# Side-chain swaps in a nanobody against a DUF2442 protein

The target is a DUF2442 domain-containing protein from Methylococcales.

Target sequence: MRTATTTETHQALGIIPSAPWRVLNIKIEPCHRLQVTFMDGSTGWVDLSQWLRSGRIDGSIFEALREEDFFRLAAVELGVITWPNGADLSPDAMYDALQQSAEWKPS

Starting nanobody, numbered sequentially: EVQLVESGGGQVETGGSLRLSCQASGSIEIFNAFAWFRQRPGKEREFVATIYWEDGDTTYGSSVKGRFTISRDNAKSTVYLQMNSLKPEDTAVYYCYAPSSSSRSWGQGTQVTVSS

In silico complex, binder last:
């Protein structure tokens, strides 16, 4: 995000960005959770604890995220949540889930 | 966009010490953490150390724990990596990394070479 003020101003005036599913900012929470704000001003919570403990991600780039200290290095790059090893989360799926519920807990 | 500039790299003998600096252009308080990563020849970037902004907590990669110390100087917008008891396997390009709630920055790297 370039500035939160510009996006917040557009949202307050009812202007919807062309890519509302892009991530504006995040807040990292304990236990593999994130609070996510999208470009359209919508917010929600993402809990990755179940998915990260699953065997589904064994051997993948996401294995590193199991370590809480590494998880806490999450950032936003060009509207996408990313980690220093190149792992990222699809904003589309996250956005769609969070339009239907305040929390997304993928499994 | 905030720029990160590493310095302090160089050549040193096994057992020696170096101190790396990472200076941020702008306010260091906007970042959640500062971390050092390194890239050894032919390898992927690997985690070295992190300092978290809010509580000052630190973490270290297992290969450097006890030998390296990360610290910060908020007045100078600078993060340091003190590297003691250096070994040839510490030879790498060292990168400073800073995530924030809405962006992230990498420095361009500084070379550390430890001769045997």
């Amino acid at each position: 995000m370039r500035t939160a003020t510009t996006t917040e101003t557009h949202q307050a005036l009812g202007i919807i960005p062309s890519a509302p599913w892009r991530v504006l900012n995040i807040k990292i929470e304990p236990c593999h959770r994130l609070q996510v704000t999208f470009m359209d001003g919508s917010t929600g919570w993402v809990d990755l604890s179940q998915w990260l403990r699953s065997g589904r991600i064994d051997g993948s780039i996401f294995e590193a995220l199991r370590e809480e200290d590494f998880f806490r290095l999450a950032a936003v790059e060009l509207g996408v949540i990313t980690w220093p090893n190149g792992a990222d989360l699809s904003p589309d799926a996250m956005y769609d889930a969070l339009q239907q519920s305040a929390e997304w807990k993928p499994s | 966009e905030v720029q990160l500039v590493e310095s302090g790299g160089g050549q040193v003998e096994t057992g020696g010490s170096l101190r790396l600096s990472c200076q941020a252009s702008g306010s260091i308080e906007i970042f959640n953490a500062f971390a050092w990563f390194r890239q050894r020849p032919g390898k992927e970037r690997e985690f070295v150390a992190t300092i978290y902004w809010e509580d000052g907590d630190t973490t270290y990669g297992s290969s450097v724990k006890g030998r390296f110390t990360i610290s910060r100087d908020n007045a100078k917008s600078t993060v340091y990596l003190q590297m003691n008891s250096l070994k040839p396997e510490d030879t790498a390009v060292y990168y400073c990394y800073a995530p924030s709630s809405s962006s992230r920055s990498w420095g361009q790297g500084t070379q550390v070479t430890v001769s045997s």

All structures and binding effects here are computed, and none has been tested experimentally.

## CDR3 and CDR1

Problem: Would A33T/S102E, in CDR1 and CDR3, change predicted binding relative to the starting design?

Solution: Yes, it becomes far weaker. Originally, binder Ala33 grazes target Leu73 and binder Ser102 rests against target Asn25. With the larger side chains, no reliable complex is modeled, and either swap could be responsible.

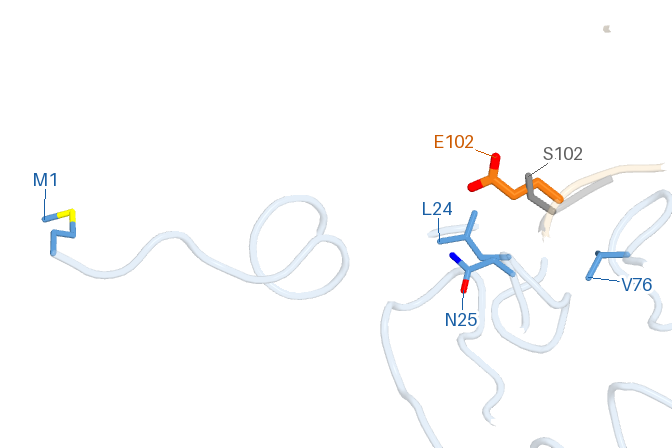
S102E near target Leu24, Asn25 and Val76, with the old side chain gray, the new one orange and target residues blue. Here and below, any dashes link polar atoms that lie close in one sampled model; the text goes by what most predictions agree on, which may be fewer bonds.

Problem: What does S101K/S102T, in CDR3, do to the modeled strength of the complex?

Solution: It weakens it greatly. Binder Ser101 makes a backbone-to-backbone hydrogen bond with target strand residue Ile26, and the variant finds no dependable placement. That bond needs no particular side chain, so added bulk may be disturbing the loop's fit.

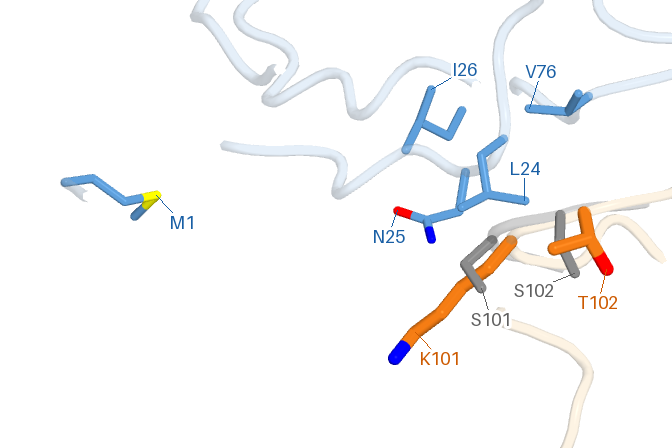
S101K/S102T near target Leu24, Asn25 and Ile26.

Problem: Claim: the CDR3 variant Y97R/S103T is predicted to outbind the running best. Agree or disagree?

Solution: Disagree; it fares far worse. Binder Tyr97 hydrogen-bonds to the backbone of target Leu73 and lies against target Pro84, while binder Ser103 only brushes target Ala75 and Val76. The variant has no convincing pose. A charge plausibly suits Tyr97's nonpolar surroundings poorly, though the swaps are not separated.

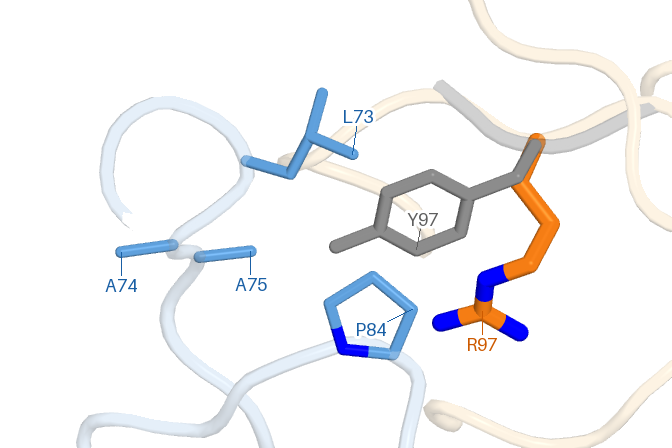
Y97R, laid onto the earlier design's pose, near target Leu73 and Pro84.

Problem: Say whether F34V/S100T, in CDR1 and CDR3, hurts or helps predicted binding.

Solution: It helps greatly, and this variant becomes the running best. Binder position 34 has no lasting target contact before or after. Binder Thr100 skims target Ala74 and Ala75 as serine did, without serine's light touch on Val76. These contacts do not explain the gain, and neither swap can be credited alone.

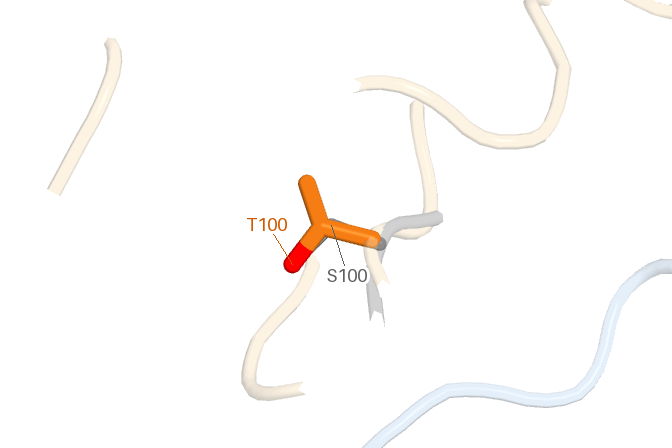
S100T, with no target residue close enough to draw.

Problem: Does S102I/S103T, in CDR3, improve predicted affinity?

Solution: No, it drops sharply. The binder's serines lie against target Asn25 and lightly against Ala75 and Val76, whereas the variant has no credible docking. Both replacements branch next to the backbone, which may restrict the loop's shape.

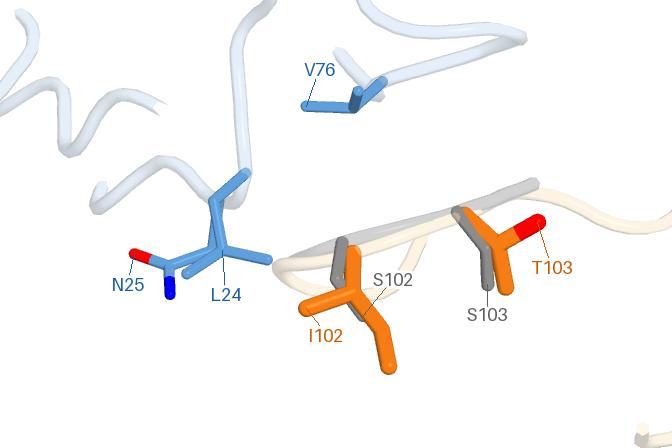
S102I/S103T near target Leu24, Asn25 and Val76.

Problem: Would the CDR3 pair P99I/S101K be expected to bind any differently from the running best?

Solution: Yes, much more weakly. Binder Pro99 nestles against target Leu73 and Ala75, close to Ser101's backbone bond with target Ile26. The variant has no trustworthy pose. Isoleucine is nonpolar but lacks proline's backbone constraint; Lys101, present in an earlier weak variant, is also suspect.

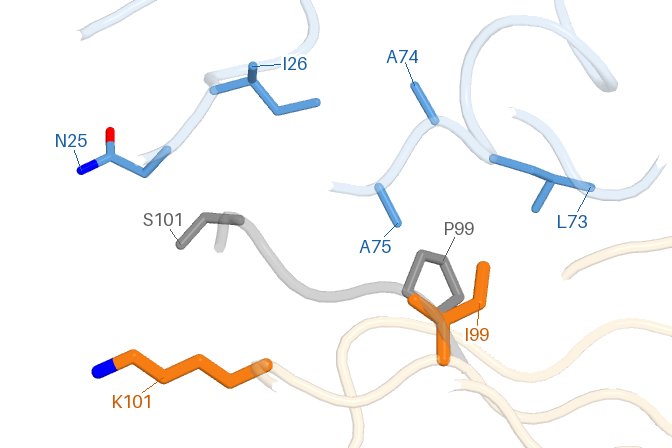
P99I/S101K near target Ile26, Leu73 and Ala75.

## The surface from target Arg72 to Glu77

Problem: What does S103W/R104N, in CDR3, do to the complex's predicted strength?

Solution: It lowers it substantially. Binder Trp103, despite its size, only brushes target Ala75 and Val76. Binder Asn104 keeps arginine's packing on target Ala75 and Glu77, but the salt bridge to Glu77 becomes a hydrogen bond. Losing the charge pair is a likely cost, though tryptophan may contribute.

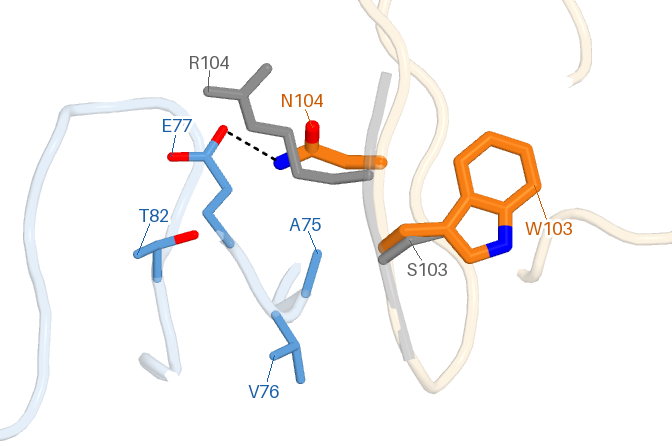
S103W/R104N near target Ala75, Val76 and Glu77.

Problem: Claim: Y97M, at the base of CDR3, gives a better predicted binder. Agree or disagree?

Solution: Disagree; it is far worse, and no reliable pose emerges. This lone swap shows that binder Tyr97 matters in the model. Methionine, like arginine, probably cannot supply both a flat ring against target Pro84 and a well-placed hydroxyl for the target's Leu73 backbone.

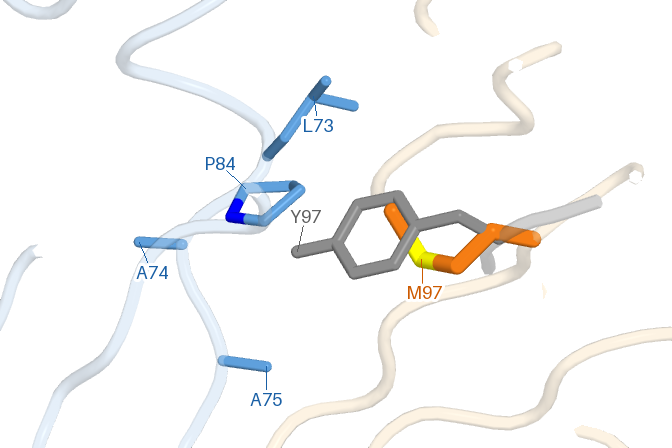
Y97M near target Leu73 and Pro84.

Problem: Say whether D55Y/T100N, in CDR2 and CDR3, helps or hurts modeled binding.

Solution: It hurts badly. Binder Asp55 forms a salt bridge with target Arg72, while Tyr55 holds no consistent contact. Binder Asn100 skims target Ala74 and Ala75 just as threonine does. The lost salt bridge is the visible suspect, but position 100 could also matter.

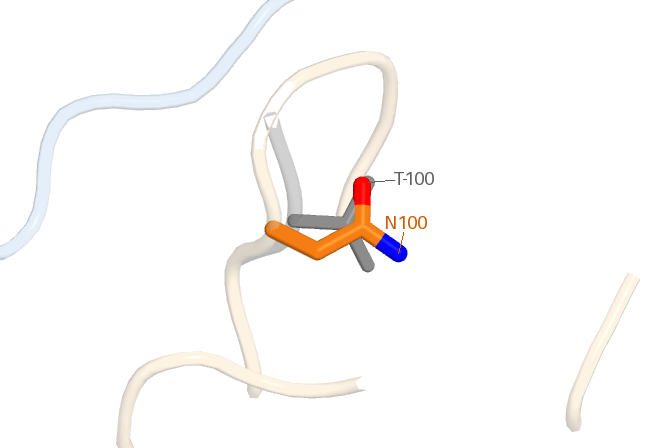
T100N, with no target residue within drawing range.

Problem: Does the CDR3 pair S102R/S103T raise predicted affinity?

Solution: No, it falls steeply. Binder Arg102 trades serine's packing on target Asn25 for glancing contacts with Leu24, Asn25 and Val76. Binder Thr103 stays peripheral, and binder Arg104 gains a hydrogen bond to the target's Trp83 backbone. The looser fit at 102 may outweigh that bond.

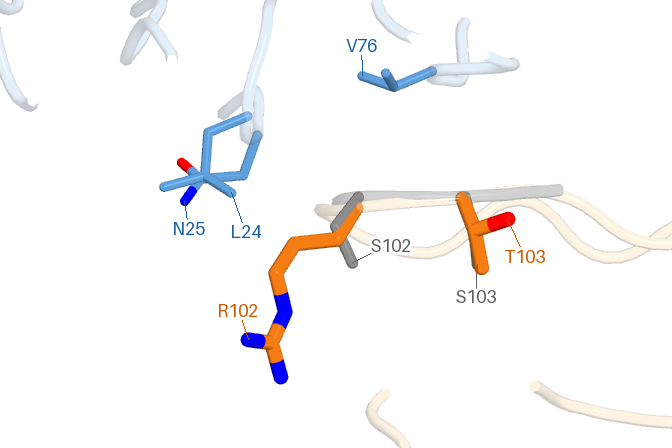
S102R/S103T near target Leu24, Asn25 and Val76.

Problem: Would S101M/S103L, in CDR3, alter predicted binding?

Solution: Yes, it becomes far weaker. The variant does not settle convincingly, so binder Ser101's backbone bond with target Ile26 has no dependable counterpart. Methionine, like lysine, appears at 101 in a weak variant, suggesting a problem of size more than charge, although Leu103 clouds the comparison.

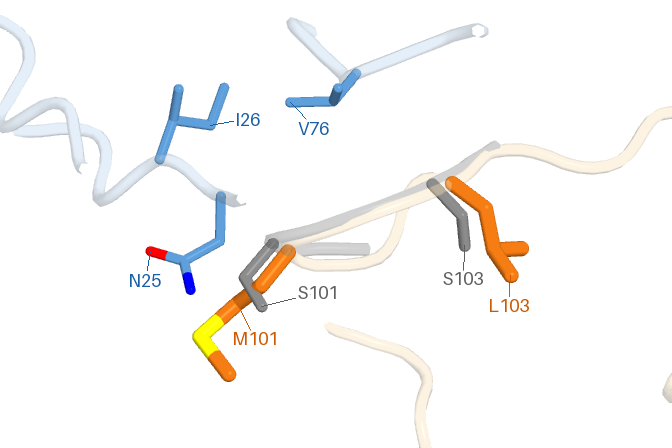
S101M/S103L near target Asn25, Ile26 and Val76.

## The target helix at Asp69, Arg72 and Leu73

Problem: What does Y52F, in CDR2, do to the computed strength of the complex?

Solution: It strengthens it, and the variant becomes the running best. Binder Tyr52 hydrogen-bonds to the backbone of target Asp69 and leans on Arg72. Phe52 gives up that bond but packs against target Asp69, Arg72 and Leu73. Binder Phe47 also gains packing on Leu73, and binder Thr59 a hydrogen bond to Asp69. Removing the hydroxyl seemingly lets the ring and its neighbors sit better on the helix.

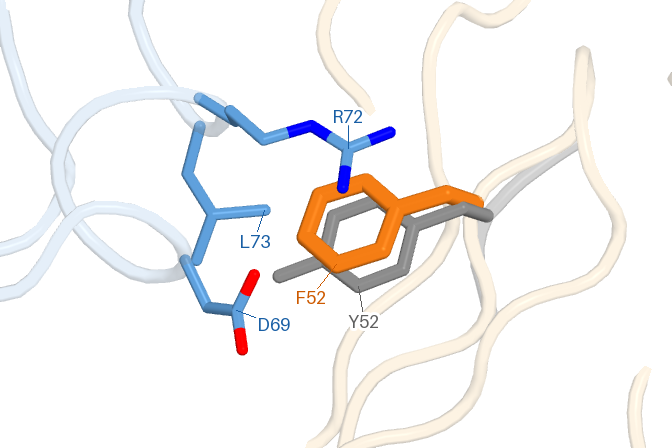
Y52F near target Asp69, Arg72 and Leu73.

Problem: Claim: A33I, in CDR1, is predicted to beat the running best. Agree or disagree?

Solution: Disagree; it does much worse. Binder Ile33 adds only a faint touch on target Arg72 to alanine's on Leu73. Meanwhile, binder Ala35 loses its packing on target Leu73, and binder Thr59 its hydrogen bond to target Asp69. A larger, branched residue may nudge the surfaces apart, which would also fit the variant containing Thr33.

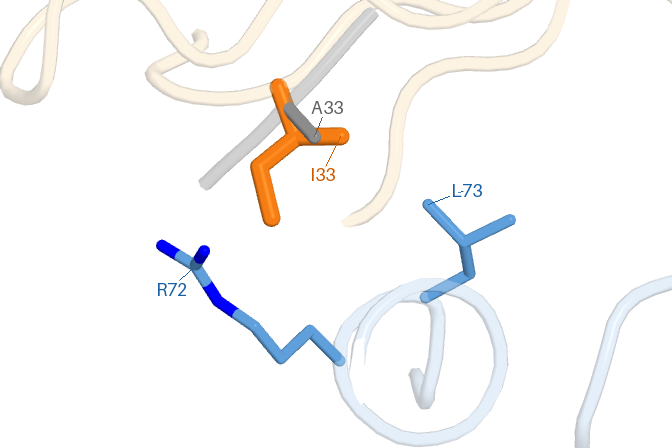
A33I near target Arg72 and Leu73.

Problem: Say whether D57R, in CDR2, hurts or helps predicted binding.

Solution: Neither, so the running best stays. Binder Asp57 only grazes target Arg72. Arg57 packs against target Asp69 and forms a salt bridge with it, but brings positive charge near Arg72. Binder Phe47's packing on target Leu73 and Thr59's bond to Asp69 also disappear. Gains and losses appear to cancel.

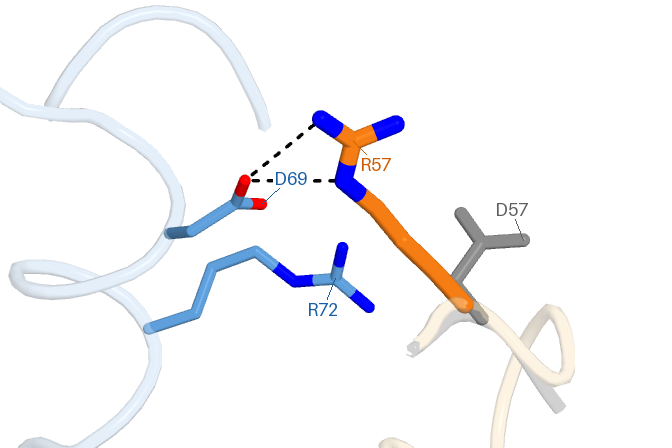
D57R near target Asp69 and Arg72.

## The flanks of the interface

Problem: Does S103K/R104Y, in CDR3, improve expected affinity?

Solution: No, it drops greatly. Binder Lys103 still just skims target Ala75 and Val76. Binder Tyr104 lies against target Ala75, Val76 and Glu77 and hydrogen-bonds to Glu77, but the salt bridge is gone. As with asparagine, a neutral bond seems a poor substitute, though position 103 changes in both variants.

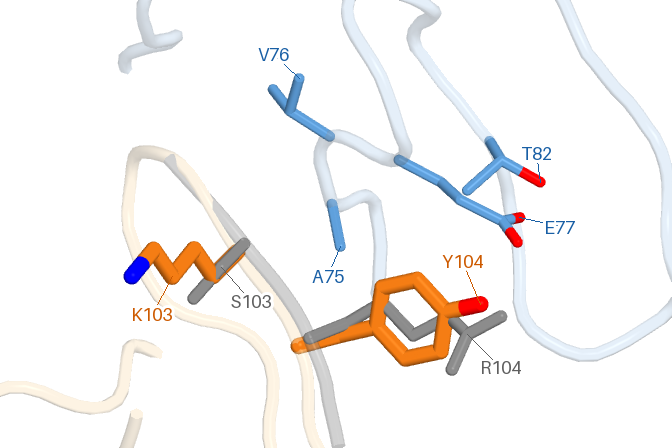
S103K/R104Y near target Ala75, Val76 and Glu77.

Problem: Would W53I/T58I, in CDR2, be predicted to bind any differently from the running best?

Solution: Yes, more strongly, and it becomes the running best. Neither binder position keeps a regular target contact before or after, and binder Ala35 loses its packing on target Leu73. The contacts leave the gain unexplained, and it belongs to the pair.

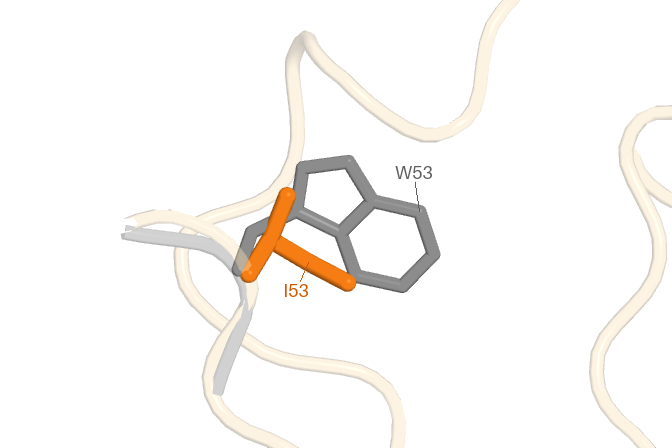
W53I, with no target residue near enough to show.

## The resulting interface

The best design carries F34V/Y52F/W53I/T58I/S100T. It has a confidently modeled interface and is predicted to bind far better than the start.

Its sequence: EVQLVESGGGQVETGGSLRLSCQASGSIEIFNAVAWFRQRPGKEREFVATIFIEDGDITYGSSVKGRFTISRDNAKSTVYLQMNSLKPEDTAVYYCYAPTSSSRSWGQGTQVTVSS

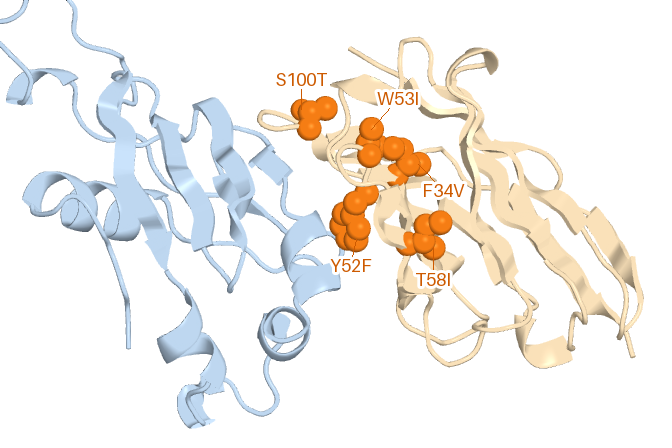
The final complex, with the target pale blue, the binder pale orange and side chains that differ from the start as orange spheres.

## What this target wants

The predictions favor a nonpolar center around target Phe70, Leu73 and Pro84, covered by binder Phe37, Phe47, Pro99 and Trp106. Binder Tyr97 adds both ring packing and a bond to the target's Leu73 backbone, and methionine cannot replace it. At binder position 52, phenylalanine is preferred to tyrosine.

At the edges, the models favor complementary charges: binder Asp55 with target Arg72, and binder Arg104 with target Glu77. Binder Thr59 hydrogen-bonds to target Asp69. Binder Asp57 finally bridges to target Arg72 while lying near the like-charged Asp69, and either charge appears tolerable there.

The predictions also favor keeping binder Ala33 small and retaining serines at 101 to 103, beside target Asn25, Ile26 and Val76. They argue against enlarging these residues or removing the charges at 55 and 104, although only position 33 was tested alone. Swaps with little or no target contact can still raise predicted binding, as the pairs at binder positions 34/100 and 53/58 show.